# Side-chain swaps in a minibinder against LpqH

The target is lipoprotein LpqH from Mycobacteriaceae.

Target sequence: MEWGAPVQKRFRNVSAIVLIAASVGACSSTPRAAAPPPGTLPPETAQVTINDHALPETHVVKCIPLGSLTAVTIGDTAAGTKAFISNENALTAKSVDISDLGGFTGGYAENLQGAAEVTLHGYTYTIRGRADGFDTDNPSLRATDTFTIKVAC

Starting binder, the first reference: MSEEEIKKKLKEIKKYLEENGDDDAAEQLLALMEIAKGSKNSYLLFKIILEYFEKRLRKRRRRR

A model of the two together, with the target as the first chain:
């Protein structure tokens, strides 16, 4: 389980990291890992809610950032979701695909179907909206389901 | 433009990135194409990826 290598090779050599303000001498002030701030998740963690039914958290998460785009996968092709997020102008979801989560299969696509909005708290995206699709066990039964996807990259 | 034409342009962009030593961007482009290929809305996603990389390449040319 690994969404990214530990940062040794990707050490940010930005002098602006001086802003860490790693206050001298505060080494023992956090003897245990602090709880994540409200509204956030630990790294490489996701939680999906379909029609207000919360699904278990998962660590099967992959995030691929490229400039202003971030592609996110949660779960797998049998049961999971894929999202494309852009921050080019405003933080937006370009698409969300849902495969058999909460008995629902469907999607949102900007300017095509559904609706979505995205917020970012720390490193946790919250993608919230409505998707058009169907009941996975009865595909002739069309549905519009709400979704909330929280994912920390 | 068809999905196959978009894929062809993305492969050309990938080759261009490799030839110019931007192997990280080329690998990221390939990973994005693989994710888009498995999506229900693959055409839309390939189009979004193409628009992004074409815009990025235009900015590189203008800085020459």
């Amino acid at each position: 389980m690994e969404w990214g290598a530990p940062v040794q090779k990707r050490f940010r050599n930005v002098s602006a990291i001086v802003l860490i303000a790693a206050s001298v001498g505060a080494c023992s002030s956090t003897p245990r890992a602090a709880a994540p701030p409200p509204g956030t998740l630990p790294p490489e963690t996701a939680q999906v809610t379909i029609n207000d039914h919360a699904l278990p958290e998962t660590h099967v998460v992959k995030c691929i950032p490229l400039g202003s785009l971030t592609a996110v996968t949660i779960g797998d092709t049998a049961a999971g979701t894929k999202a494309f997020i852009s921050n080019e102008n405003a933080l937006t979801a370009k698409s969300v695909d849902i495969s058999d989560l909460g008995g629902f299969t469907g999607g949102y696509a900007e300017n095509l179907q559904g609706a979505a909005e995205v917020t970012l708290h720390g490193y946790t995206y919250t993608i919230r909206g409505r998707a058009d699709g169907f009941d996975t066990d009865n595909p002739s039964l069309r549905a519009t389901d709400t979704f909330t996807i929280k994912v920390a990259c | 433009m068809s999905e196959e034409e978009i894929k062809k342009k993305l492969k050309e962009i990938k080759k261009y990135l490799e030839e110019n030593g931007d192997d990280d961007a080329a690998e990221q482009l390939l990973a994005l194409m693989e994710i888009a290929k498995g999506s229900k809305n693959s055409y839309l996603l390939f189009k979004i990826i193409l628009e992004y990389f074409e815009k990025r390449l235009r900015k590189r040319r203008r800085r020459r």

All structures and binding changes described here are computational predictions, not experimental observations.

## Step 1

Q: Is binding predicted to survive these binder swaps intact: A to Y at position 36, I to R at 48, Y to S at 52 and R to I at 56?

A: No, it weakens. The swaps lie in helices 2 and 3, but neither design docks convincingly, so contacts cannot explain the decline. The reference stays.

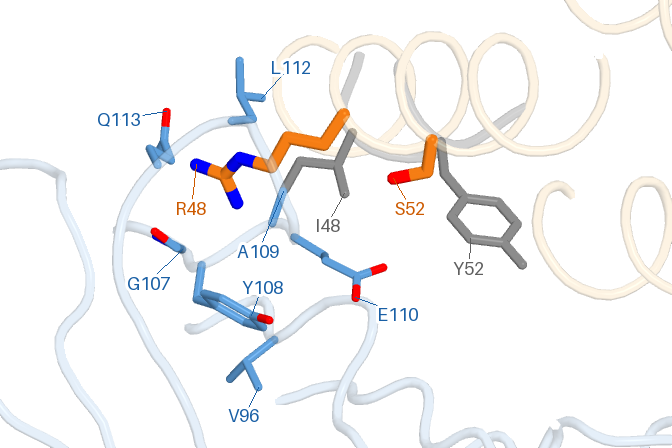
I to R at 48 and Y to S at 52 near target Y108, A109 and E110, with the old binder overlaid on the new pose (old side chains gray, new ones orange, target residues blue). The close-ups each come from a single predicted structure, whose polar contacts are dashed; the text goes by what most predictions agree on, which may be fewer bonds.

## Step 2

Q: Does I to M at position 35 strengthen the binder's predicted hold on the target?

A: No, it stays roughly where it was. One hydrophobic side chain replaces another in helix 2, and the binder's placement remains uncertain. The swap is dropped.

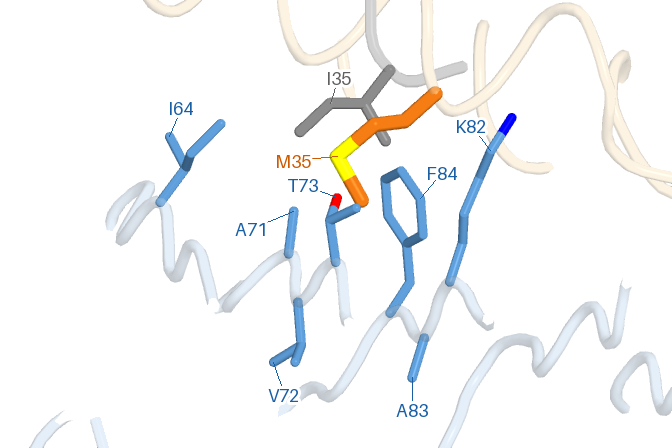
I to M at 35, with target T73, K82 and F84.

## Step 3

Q: With G to Q at position 38, N to V at 41, K to W at 55 and R to V at 56, would you predict a stronger or weaker binder?

A: Weaker. The swaps alter helix 2, the following loop and helix 3, where they remove positive charge. With no reliable docking, the cause cannot be traced. None is kept.

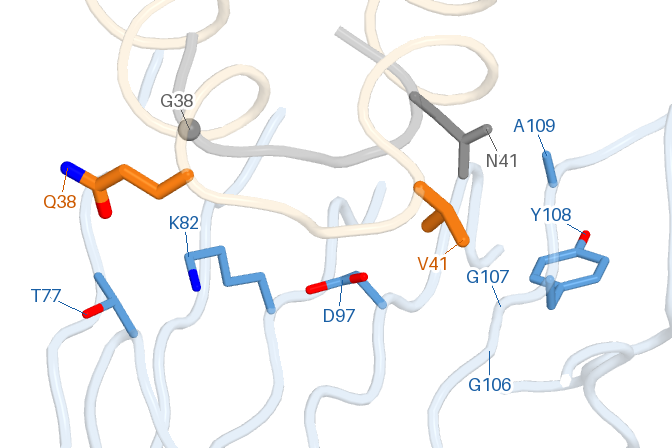
G to Q at 38 and N to V at 41, with target K82, D97 and Y108.

## Step 4

Q: Are I to N at position 35, I to L at 48, Y to F at 52 and F to Y at 53 together expected to enhance or reduce affinity?

A: Expected to do neither. The helix 3 swaps are conservative, while N35 makes helix 2 more polar. The binder still has no settled position, so this says little about what an interface would tolerate. The reference stands.

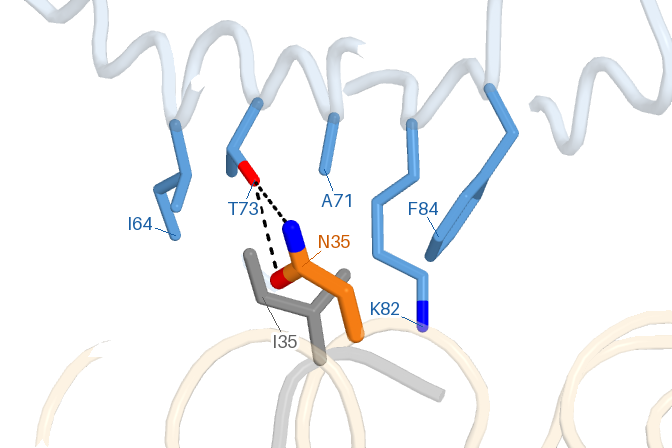
I to N at 35, with target T73, K82 and F84.

## Step 5

Q: What happens to predicted binding when the binder carries S to M at position 39?

A: It improves greatly, and a well-defined complex appears. M39, in the loop between helices 2 and 3, rests against target K82, F84, S95 and D97. Unlike serine, methionine has a long, flexible, nonpolar side chain, which plausibly anchors the loop by covering the F84 ring and the hydrocarbon part of K82. This design becomes the reference.

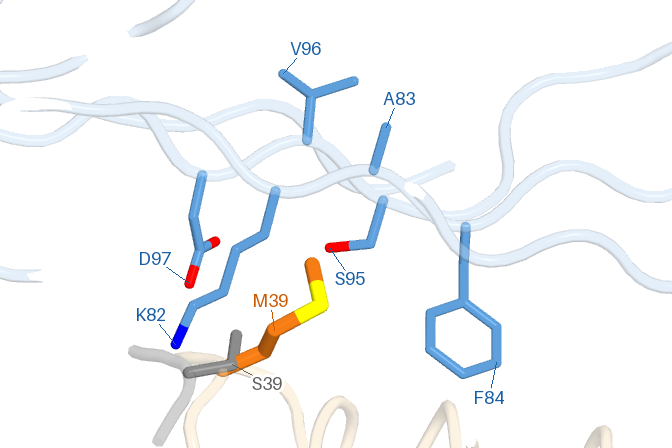
S to M at 39, with target K82, F84, S95 and D97.

## Step 6

Q: Is binding predicted to survive D to R at position 24, M to S at 39, I to E at 48 and R to Y at 56 intact?

A: No, it weakens sharply. S39 hydrogen-bonds to target D97 but gives up methionine's packing. In helix 3, E48 only grazes target L69 and K94, whereas I48 sits against K94, and Y56 loses the salt bridge to target E88. Position 24 makes no lasting contact either way. Step 5 makes the loss of M39 a likely contributor. The reference is retained.

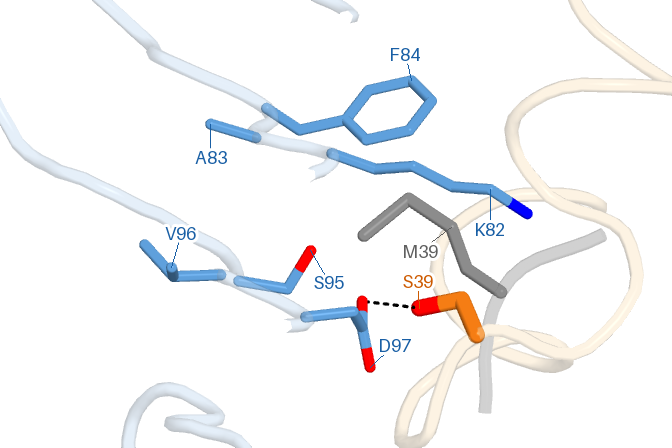
M to S at 39, with target K82, F84, S95 and D97.

## Step 7

Q: Do L to A at position 32, L to W at 44, K to E at 55 and R to E at 56 strengthen the predicted hold on the target?

A: No, it gets much weaker. Binder L32, in helix 2, spans a hydrophobic patch of target I64, L66, L69, A71 and F84, while A32 reaches only L66. E55 and E56 lose the salt bridges to target E88, whose negative charge they now share. W44 gains packing against target K94 and E110, apparently too little to compensate. All are discarded.

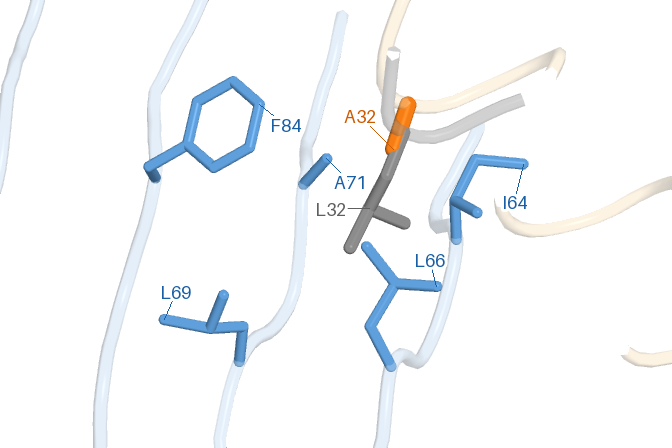
L to A at 32, with target I64, L66, L69, A71 and F84.

## Step 8

Q: With L to V at position 32, N to M at 41, I to Y at 48 and Y to S at 52, would you predict a stronger or weaker binder?

A: Much weaker. The shorter V32 no longer reaches target L69 or A71. Binder Y52 lies across target L66, G67 and L69, whereas S52 only brushes L66. M41 settles against target A109 and L112, and Y48 keeps the contact with K94. Lost hydrophobic coverage is a reasonable explanation, though no swap is isolated. The reference stays.

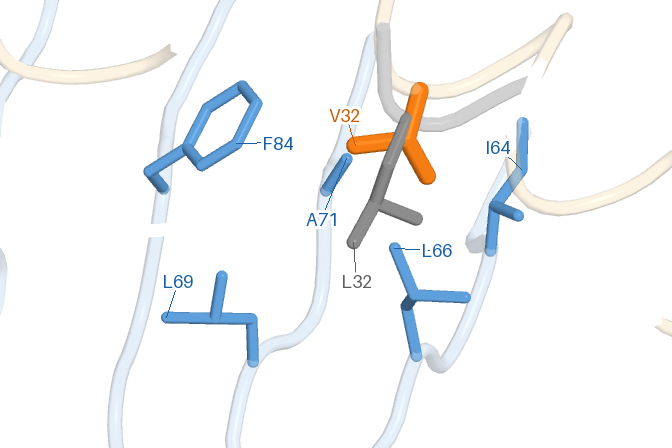
L to V at 32, with target I64, L66, L69, A71 and F84.

## Step 9

Q: Is N to L at position 41 expected to enhance or reduce affinity?

A: Expected to reduce it greatly. In the loop, N41 lightly touches target S95, A109 and L112, while L41 leans on A109. Farther away, binder Q28, A31 and L32 lose packing with target L66, I64 and A71, respectively. With these neighbouring residues, leucine may disturb how helix 2 sits, although its local contacts do not explain so large a loss. The reference keeps N41.

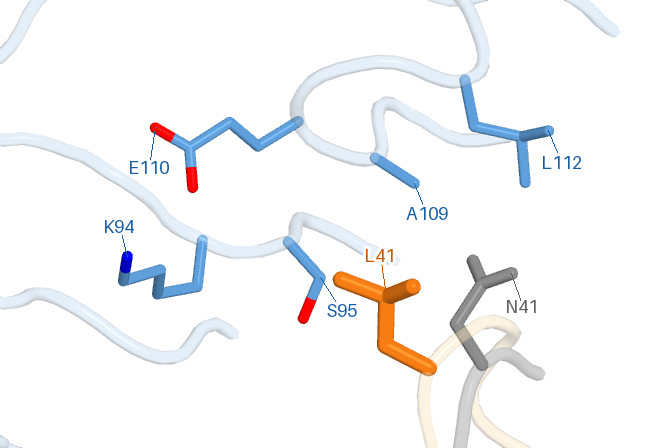
N to L at 41, with target S95, A109 and L112.

## Step 10

Q: What happens to predicted binding with L to M at position 29, Y to F at 52, K to M at 55 and R to E at 56?

A: It deteriorates greatly. M29 grazes target L66 as leucine does, and F52 preserves tyrosine's packing. The clear difference is that M55 and E56 form no salt bridges to target E88. As in step 7, this suggests that positive charge matters here. The swaps are dropped.

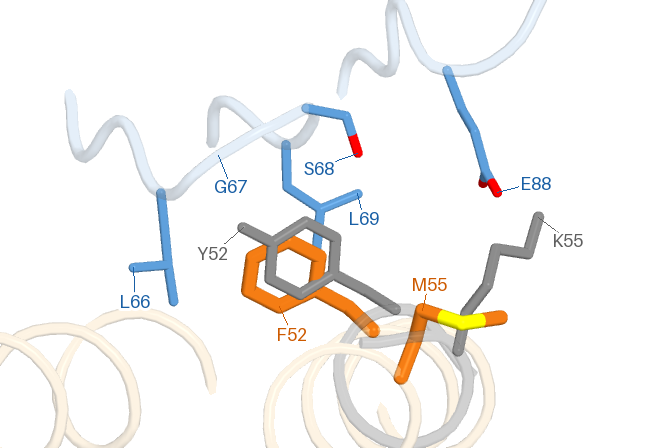
Y to F at 52 and K to M at 55, with target L66, G67, L69 and E88.

## Step 11

Q: Is binding predicted to survive L to F at position 32 intact?

A: No, it weakens. F32 keeps leucine's partners and adds target P65 and T70, but binder Q28 loses its packing against target L66. The rigid ring may crowd a site that leucine already fills, so touching more residues need not mean a better fit. L32 stays.

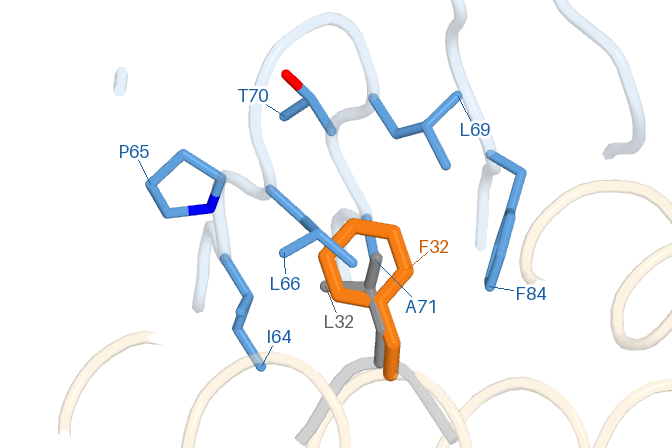
L to F at 32, with target I64, P65, L66, L69, T70, A71 and F84.

## Step 12

Q: Do A to G at position 25, A to E at 36, N to A at 41 and K to L at 55 strengthen the predicted hold on the target?

A: No, it gets much weaker, and the docking becomes uncertain. In the reference, binder A36 sits against target F84, so glutamate could put a charge beside a nonpolar ring. Glycine may loosen helix 2, A41 shortens a lightly engaged loop residue, and L55 cannot form a salt bridge with target E88. These remain possibilities, and none of the swaps is kept.

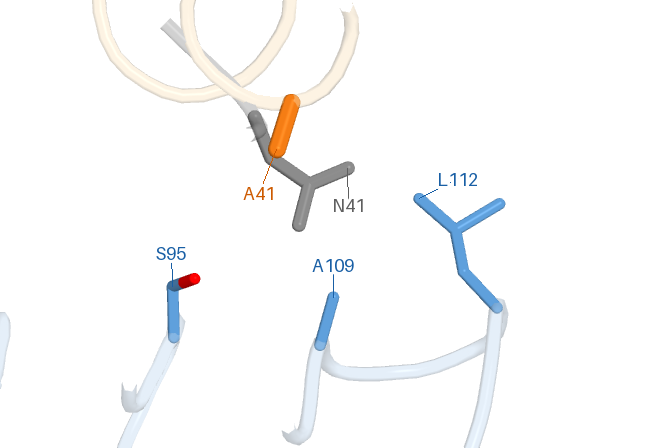
N to A at 41 near target S95, A109 and L112, with the variant overlaid on the earlier pose.

## Step 13

Q: With N to L at position 41, L to F at 44, L to N at 45 and R to S at 63, would you predict a stronger or weaker binder?

A: Stronger. Early in helix 3, F44 lies against target S95, A109 and E110, where L44 makes only glancing contacts. N45 keeps leucine's contact with target F84 and adds a hydrogen bond to S95. L41 now meets target Q113, and position 63 has no lasting contact before or after.

Elsewhere, binder Q28 gains packing with target I64, binder I35 with target K82, and binder K40 forms a salt bridge to target D97, while binder M39 loses target S95. Since L41 alone fares badly in step 9, its effect appears to depend on its neighbours, and no single swap can take the credit. All four enter the new reference.

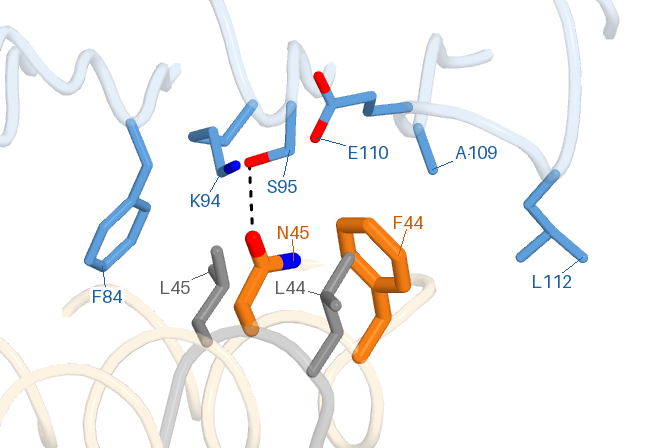
L to F at 44 and L to N at 45, with target F84, S95, A109 and E110.

## Step 14

Q: Is A to F at position 25 expected to enhance or reduce affinity?

A: Expected to reduce it greatly. F25 presses against target L66, which alanine only skims, and binder Y52 gains a hydrogen bond to that residue's backbone. However, binder A31 loses target I64, binder L32 loses target L69, and binder K40 loses its hydrogen bond to the backbone of target I98. The bulky ring may nudge helix 2 and the loop out of place. A25 stays.

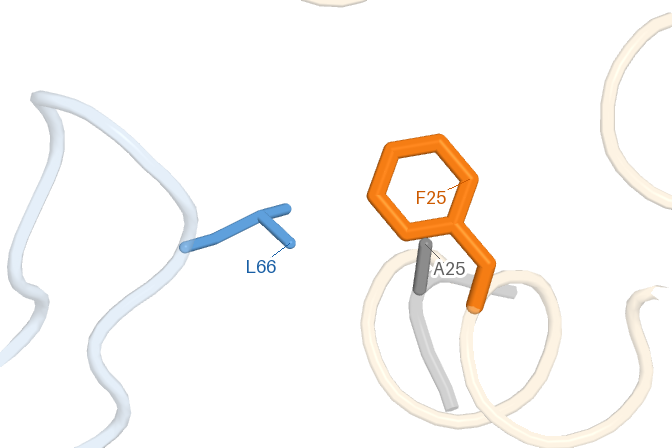
A to F at 25, with target L66.

## Step 15

Q: What happens to predicted binding with Q to W at position 28, L to F at 32, A to Y at 36 and F to M at 53?

A: It deteriorates greatly, leaving no trustworthy placement. In the reference, binder Q28, L32 and A36 face the target surface running from I64 and L66 to F84, and binder F53 touches L66. Three new aromatic side chains probably overfill this face of helix 2, though only F32 has been tried alone. The reference stands.

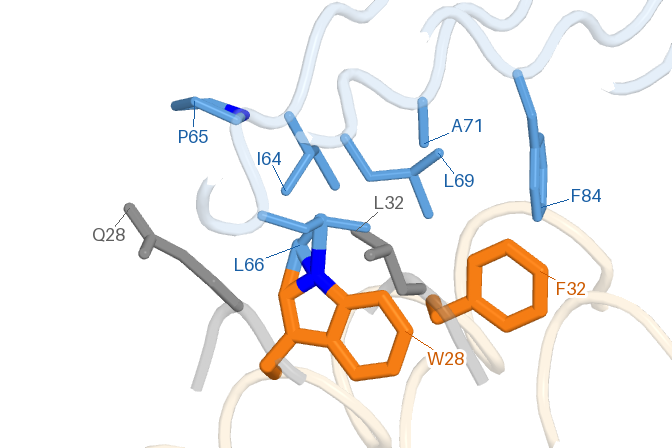
L to F at 32 and Q to W at 28, with target I64, L66, L69 and F84.

## Step 16

Q: Is binding predicted to survive Q to F at position 28, L to R at 29, M to Q at 39 and K to L at 55 intact?

A: No, it weakens sharply, and the complex becomes ill-defined. F28 and R29 introduce bulk and charge at positions near target L66. Q39 puts a polar amide where methionine covers target K82 and F84, and L55 removes the charge that pairs with target E88. Any of these could contribute, and none is carried forward.

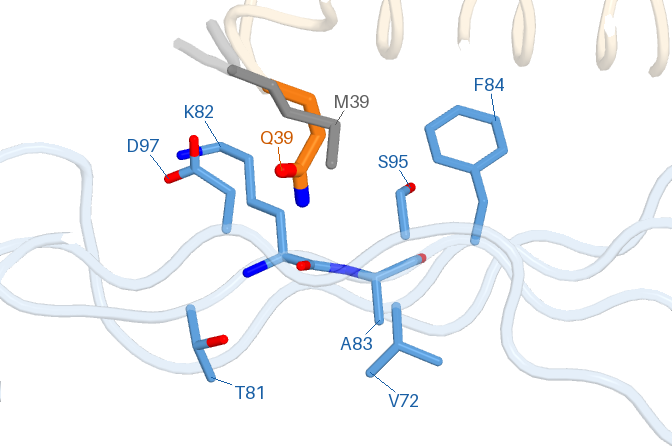
M to Q at 39 near target K82, F84 and D97, with the variant overlaid on the earlier pose.

## Step 17

Q: Do A to S at position 36, M to W at 39, F to W at 44 and N to D at 45 strengthen the predicted hold on the target?

A: No, it gets much weaker, and the binder shifts. S36 loses alanine's light touch on target F84. W39 leaves F84 and D97 for target T73, D76, T77, G80 and T81, keeping K82, while W44 moves to target L112. D45 retains asparagine's contacts and adds a salt bridge to target K82, but sits near the like-charged D97. Binder L32 also loses target I64 and L69. The larger rings may force a poorer seating. The reference stays.

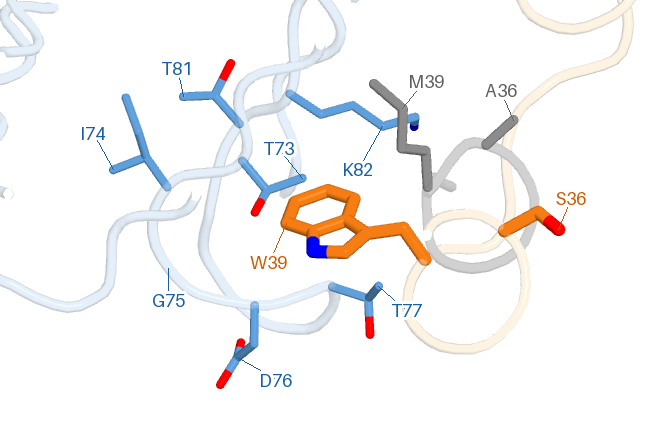
M to W at 39 and A to S at 36 near target T73, D76, T77 and K82, with the old binder overlaid on the new pose.

## The best design

The best predicted binder comes from step 13. It carries S to M at position 39, N to L at 41, L to F at 44, L to N at 45 and R to S at 63, and is predicted to bind far better than the start.

Its sequence: MSEEEIKKKLKEIKKYLEENGDDDAAEQLLALMEIAKGMKLSYFNFKIILEYFEKRLRKRRRSR

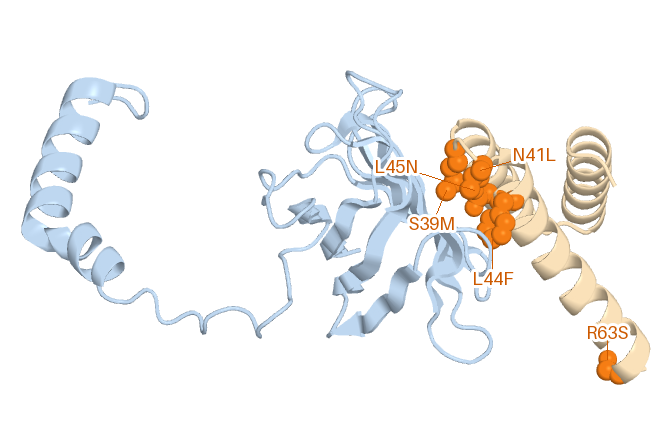
The whole final complex, with the target pale blue, the binder pale orange and side chains that differ from the start as orange spheres.

## What this target wants

The predictions favor well-fitted nonpolar side chains on the target strands around I64, L66, L69, A71 and F84. Binder L32 is central: phenylalanine does worse, and alanine and valine appear only in much poorer designs. Binder Q28, A31 and I35 surround it in helix 2, while I48, I49, Y52 and F53 supply aliphatic and aromatic cover from helix 3.

In the loop, the best-supported choice is a flexible, hydrophobic methionine at 39, against target K82 and F84. Beside it, binder K40 pairs with target D97 and hydrogen-bonds to I98 and S99. L41 is favored only as part of the set that includes aromatic F44 and the neutral hydrogen-bonding N45. A positive side chain at 55 suits target E88, although that position is never changed alone.

The predictions disfavor extra bulk at binder positions 25 and 32. With less certainty, they also disfavor polar or oversized replacements at 39, a small residue at 52 and acidic residues at 55 and 56. A new local contact is a poor trade when the rest of the interface loses its fit.